Refining a minibinder against a DinB superfamily protein

The target is a DinB superfamily protein from a Chloroflexota bacterium, or possibly one domain of it. The site spans helices and adjoining loops, mixing nonpolar and polar side chains.

Target sequence: MVIEARSSTADLDDARAKLVQSIVGLDDALLDEPGVVGDWSVRQALAHLLAWDAWGVAALVALERGQEFAQPDDDQMNLDWHARTRSLSGETLQRQLRTSRAEMVSLLAGMSDEERAQARYELGGHSMSPDKFIDGFIDHDTEHASEIRAWRKARGHA

Starting 64-residue minibinder: MDDLFKLLRENGGNPKALAEALKKQRKKIRKNNEDVQLFDDFVYLVLRSYFGPDEFKYLIRRFR

This is the structural model for those sequences.
Amino acid sequence: MVIEARSSTADLDDARAKLVQSIVGLDDALLDEPGVVGDWSVRQALAHLLAWDAWGVAALVALERGQEFAQPDDDQMNLDWHARTRSLSGETLQRQLRTSRAEMVSLLAGMSDEERAQARYELGGHSMSPDKFIDGFIDHDTEHASEIRAWRKARGHA
Amino acid sequence: MDDLFKLLRENGGNPKALAEALKKQRKKIRKNNEDVQLFDDFVYLVLRSYFGPDEFKYLIRRFR
């Protein structure tokens, strides 16, 4: 019997690997050049993605316990995370991004097919399933990886 | 800090247990001469994202 893969935890890992690949070779000075994702530097975009991974892990833990959770104030979350990650090396940021994604994947892998189809939580005012959660995080990583690659190409990978 | 999210998963429903688990991990990090400030910063950020104000204040005061 052949079982078609859904949007999967492997796809989350692939999206994260492509994001990390998009920053290979950037030194710390290039990480701080502004205007890569909107007004943000690469460091700020990575901190933003790490903050959303942290929210995502918290949301999945709350869901696992049958608890409601609030979406954070996005502006305040970004301010906190940008400030506290400002001095982190690119290597440390990459390691943290791999670690947070691994925990997210572990939590999702522990869900049955029924849980992934029926469980609901709130994101940005919308009720979402874990399957839609997975798609959203894949798309978010993919979008920012694409913006980083476009910036590097335009810059000539200085 | 690789274990921070795992500690949240294992203990997040019990603030007292979570505080004790975070404190033990912090002691291990210090004993291993690892970056304690990095751990404390990520604990702050994750706990702020996950817990309401009263639980956050309880945890942040007790994990060190």

All structures and binding outcomes here come from computation, not experiment. Each trial makes swaps in the binder and is compared with the parent, the best design so far.

1. The first trial makes M1L in the N-terminal loop and D41V in helix 3. The starting design has no reliable pose, so the old contacts are unknown. The result is a large predicted gain, and this becomes the parent. L1 rests against target Q96 and hydrogen-bonds to it through the backbone, while V41 meets target W81, R84 and T85. Removing a charge beside the tryptophan plausibly helps, though neither swap is tested alone.

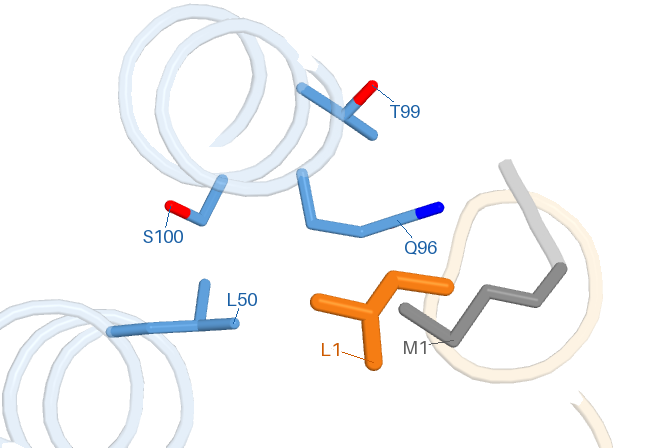
M1L near target L50, Q96, T99 and S100, with the old side chain gray, the new one orange and target residues blue. These views use one predicted model apiece and draw its polar contacts as dashes; a bond that most other predictions lack is treated as absent in the text.

2. L8M changes a helix 1 residue touching target V57, A58, V61 and R65, and V41I enlarges the valine beside target W81. The pair is expected to hurt. M8 keeps only target A58 and V61, and I41 loses target R84, suggesting that similar nonpolar side chains can fit less well.

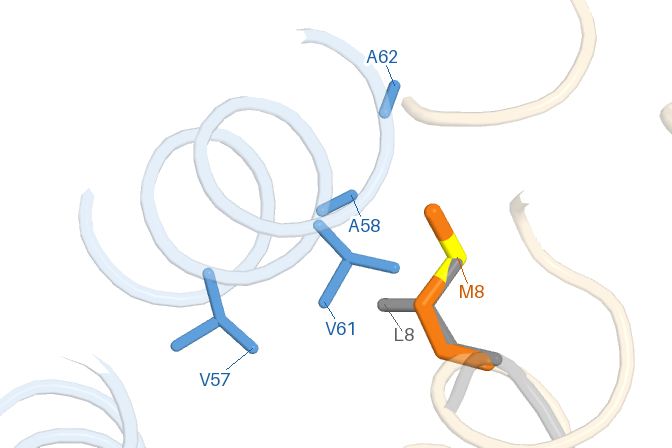
L8M near target V57, A58, V61 and A62.

3. P15Q replaces a helix 2 proline against target Q67, and Y44H a helix 3 tyrosine against target R84. This is predicted to be very harmful, leaving no dependable pose. The proline may steady its helix, or histidine may be a poor partner for arginine.

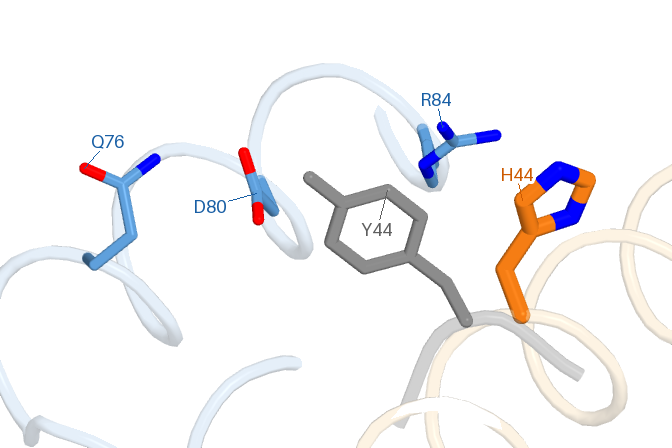
Y44H near target Q76, D80 and R84.

4. Q37V, L38K, V41E and Y44H all fall in helix 3. Q37 hydrogen-bonds to target S87, L38 touches target L88 and Q96, and V41 and Y44 share target R84. A large predicted loss follows, with no credible complex. Charging two nonpolar contact positions is a likely cause.

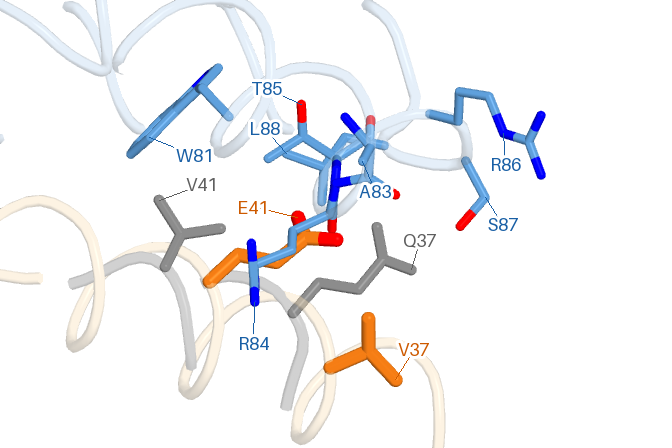
Q37V and V41E, overlaid on the parent's pose, near target W81, R84, S87 and L88.

5. L1Q and L38F alter leucines touching target Q96, and L8F the one beside target V61. E34A removes a helix 3 glutamate that hydrogen-bonds to target S89 and T92. The set is predicted to be strongly deleterious, and the placement becomes uncertain. Lost hydrogen bonds or crowding by the new rings could be responsible.

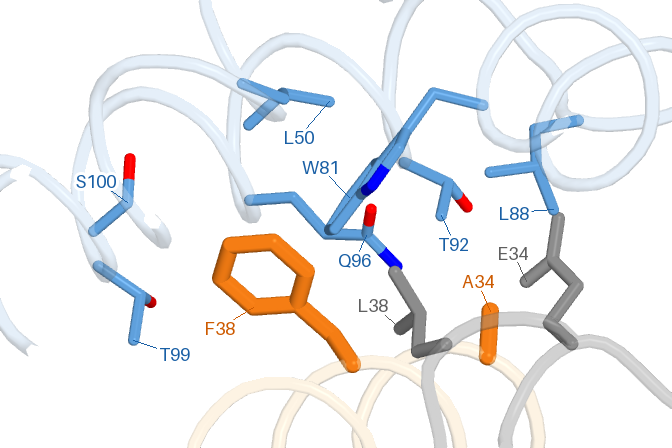
L38F and E34A near target W81, L88, T92 and Q96.

6. L1M reverses the swap beside target Q96, and F5Y alters a helix 1 ring against target V57, T99, S100 and E103. In helix 3, L45V shortens a contact with target A51, M77 and W81, while S49A removes a hydroxyl bonded to target W55. Together they are expected to hurt badly. M1 loses the backbone bond to target Q96, Y5 loses target T99, V45 keeps only target W81, and A49 makes no hydrogen bonds. The interface seems to loosen at both ends.

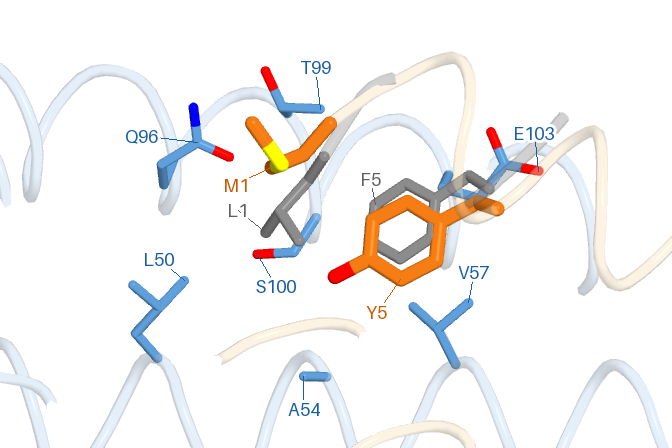
F5Y and L1M near target V57, Q96, T99 and E103.

7. G13Q adds a side chain to a loop whose backbone bonds to target Q67, and V41F puts a ring beside target W81. The pair is predicted to be roughly neutral, so the parent stays. Q13 hydrogen-bonds to target R65, and F41 reaches target L50, A51 and A54 but loses R84. There appears to be room for a ring, yet new contacts need not improve a prediction.

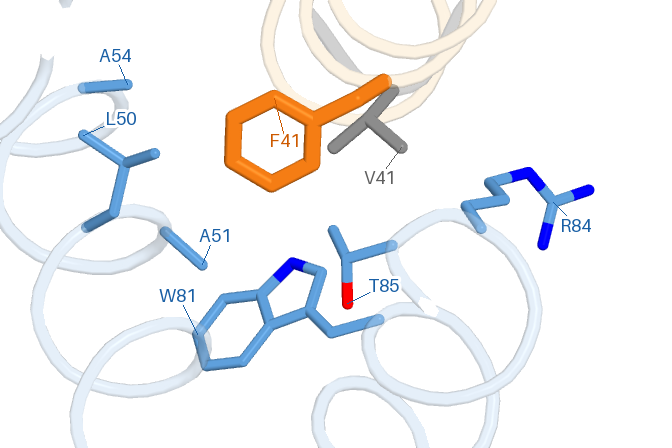
V41F near target L50, A54, W81 and R84.

8. Y44K replaces the tyrosine against target R84, and S49V the serine bonded to target W55 and A70. The predicted loss is large, and no convincing pose remains. Lysine may repel the arginine, and branched valine may crowd the backbone bond to target A70.

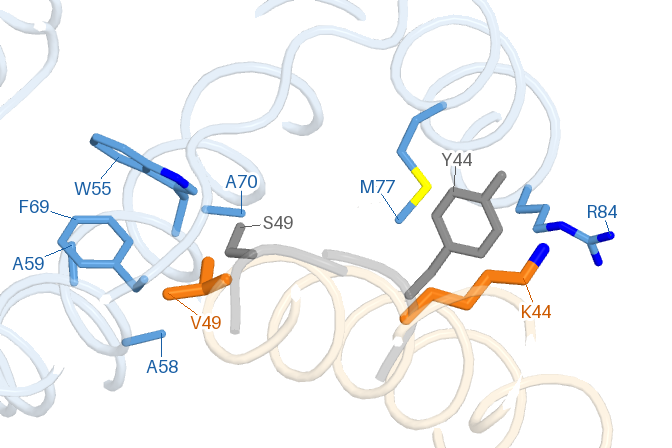
S49V and Y44K near target W55, F69, A70 and R84.

9. R9W replaces a helix 1 arginine that forms a salt bridge with target E103 and a hydrogen bond with S106. It comes with L1N, Q37K and V41I, at residues touching target Q96, S87 and W81 respectively. The combination is predicted to be very harmful and cannot be placed reliably. Tryptophan cannot supply the salt bridge, one of several possible costs.

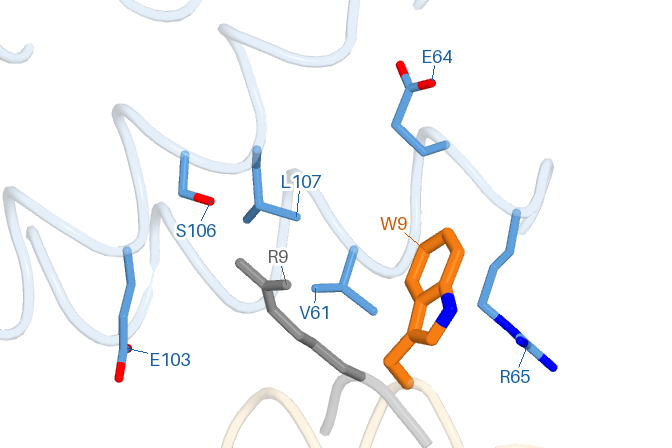
R9W near target R65, E103, S106 and L107.

10. F5N removes the ring lying between target V57 and E103, and D2P changes a residue grazing target T99. In the following loop, G12Y and G13T replace glycines near target Q67. These swaps are expected to hurt severely, with no settled pose. Asparagine offers far less nonpolar surface, and the loop may need glycine's flexibility at position 12.

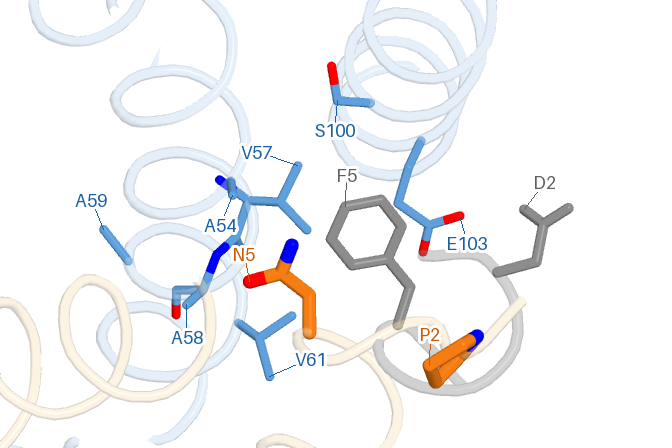
F5N and D2P, overlaid on the parent's pose, near target A54, V57, S100 and E103.

11. F5Y and S49A return, at the residues touching target V57 and W55 respectively. They are joined by D3N, away from the interface, and L45T, beside target M77 and W81. This time there is a predicted gain, and all four swaps enter the parent. Y5 adds target A54, T45 hydrogen-bonds to target W81, and A49 keeps the backbone bond to target A70. Threonine resembles the valine of trial 6 but has a hydroxyl, which may explain the contrast, although positions 1 and 3 also differ.

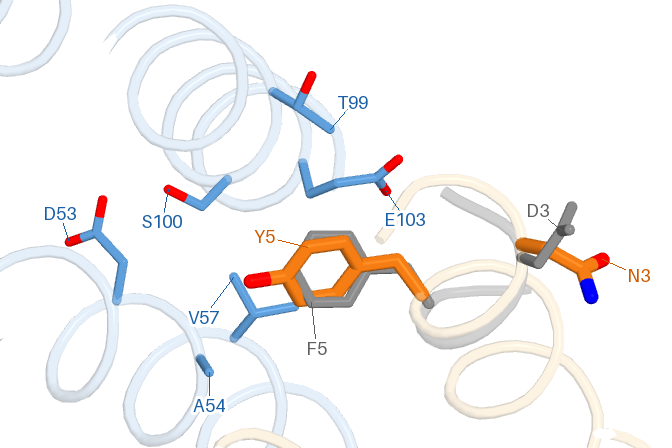
F5Y and D3N near target A54, V57, T99 and E103.

12. L1K changes the leucine against target L50 and Q96, and Y5F reverts the ring beside target V57. R9D reverses the charge facing target E103, and G12D changes the glycine near target R65. The outcome is a large predicted loss, without a trustworthy pose. Phenylalanine served in the earlier parent, so the new charges are likelier causes, especially an aspartate facing glutamate.

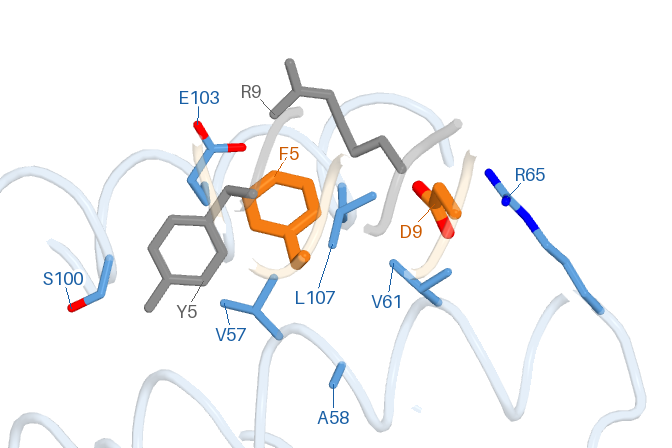
Y5F and R9D, overlaid on the parent's pose, near target V57, R65, E103 and L107.

13. Y44D replaces a tyrosine now touching target M77, D80 and R84, and R48K an arginine against target M77. K6S and D35E change residues with no lasting target contact. The set is predicted to be beneficial and becomes the parent. D44 forms a salt bridge with target R84, K48 leaves the interface, and binder Y50 gains contacts with target A58 and Q67. Charge pairing would fit the predicted losses with histidine and lysine at position 44, though no trial isolates it.

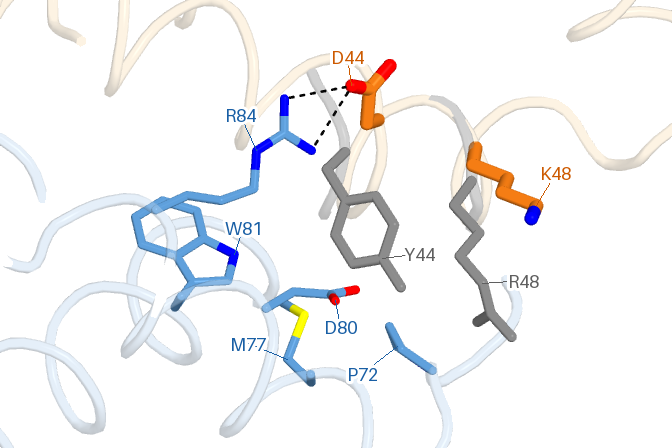
Y44D and R48K near target M77, D80, W81 and R84.

14. Y50F removes the hydroxyl from a helix 3 ring that lies against target A58, V61 and A62 and hydrogen-bonds to Q67. A49L enlarges the residue against target A70 and P72, while L8I and L38H alter contacts with target A58 and L88 respectively. This is predicted to be strongly deleterious, and the pose becomes unreliable. Leucine, like valine before it, may be too bulky at position 49, and the tyrosine hydroxyl may also matter.

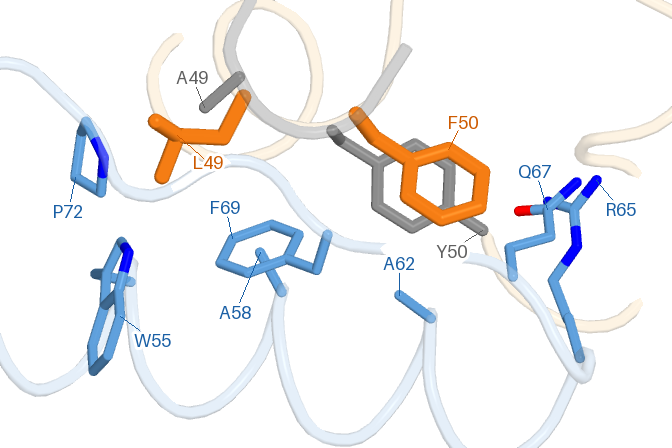
Y50F and A49L near target A58, Q67, F69 and P72.

15. V41A trims the contact with target W81, and Y50A removes the ring beside target Q67. A49S restores serine beside target A70, and K23R lies off the interface in helix 2. The swaps are expected to hurt. A41 keeps its partners, but S49 loses the backbone bond to target A70, and A50 touches only target F69. Losing the tyrosine's broad contact is a plausible cause.

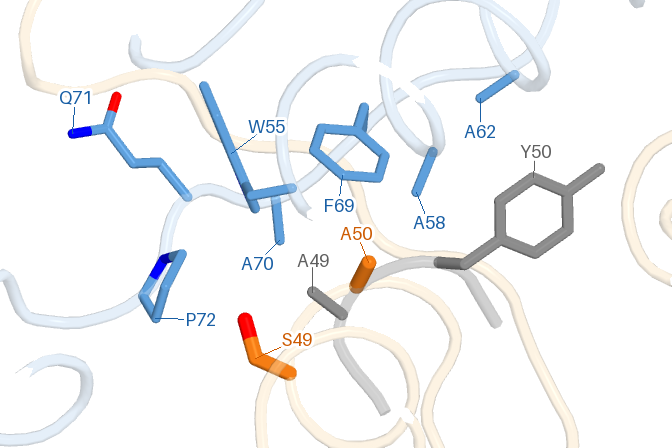
Y50A and A49S near target A58, A62, F69 and A70.

16. L38A shortens the leucine against target L88 and Q96, and L59V changes a helix 4 residue outside the interface. The pair is predicted to be harmful. A38 only grazes target L88, and binder A49 loses its backbone bond to target A70. Leucine probably fills a space that alanine cannot, although L59V could affect the fold.

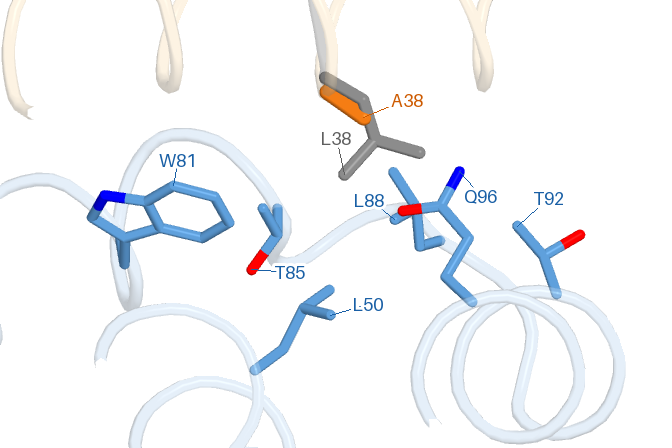
L38A near target W81, L88, T92 and Q96.

17. L8Y and Y50V change residues against target A58, E34L removes the glutamate bonded to target S89 and T92, and L38K puts a charge beside target L88. A large predicted loss results, with no well-defined complex. Lost hydrogen bonds and a lysine against nonpolar surface may both contribute.

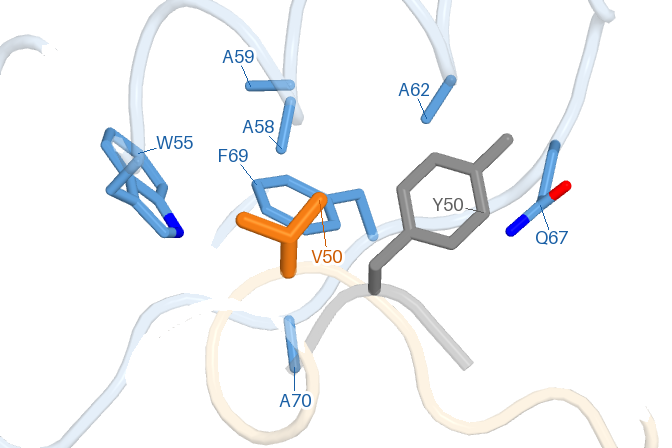
Y50V, overlaid on the parent's pose, near target A58, A62, Q67 and F69.

The best design comes from trial 13 and carries the swaps of trials 1, 11 and 13. Its interface is confidently modelled, and its predicted binding is far better than the start's.

Final sequence: LDNLYSLLRENGGNPKALAEALKKQRKKIRKNNEEVQLFDVFVDTVLKAYFGPDEFKYLIRRFR

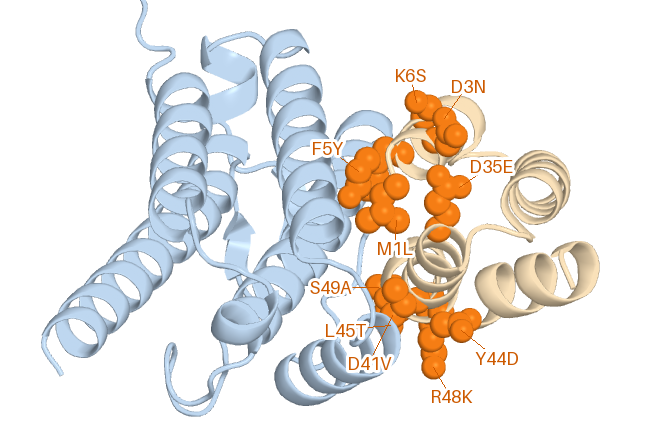
The final complex, with the target pale blue, the binder pale orange and side chains that differ from the start as orange spheres.

The predictions favor a binder that meets this target with two helices, although grouped swaps leave individual preferences tentative. At the N-terminus and along helix 1, they favor L1 against target Q96, an aromatic ring at position 5 over target V57, L8 against target A58, and R9 paired with target E103.

Along helix 3, they favor E34 bonding to target S89 and T92, Q37 bonding to target S87, and L38 against target L88. Target W81 suits a nonpolar residue at binder position 41, valine or perhaps phenylalanine, and a hydrogen bond from binder T45. An acid at position 44 complements target R84, a small residue at 49 allows backbone bonding to target A70, and Y50 covers target A58 while bonding to Q67.

The predictions argue against charges at binder positions 1, 38 and 41, losing the arginine at 9, a positive charge at 44, bulk at 49 and replacing the tyrosine at 50.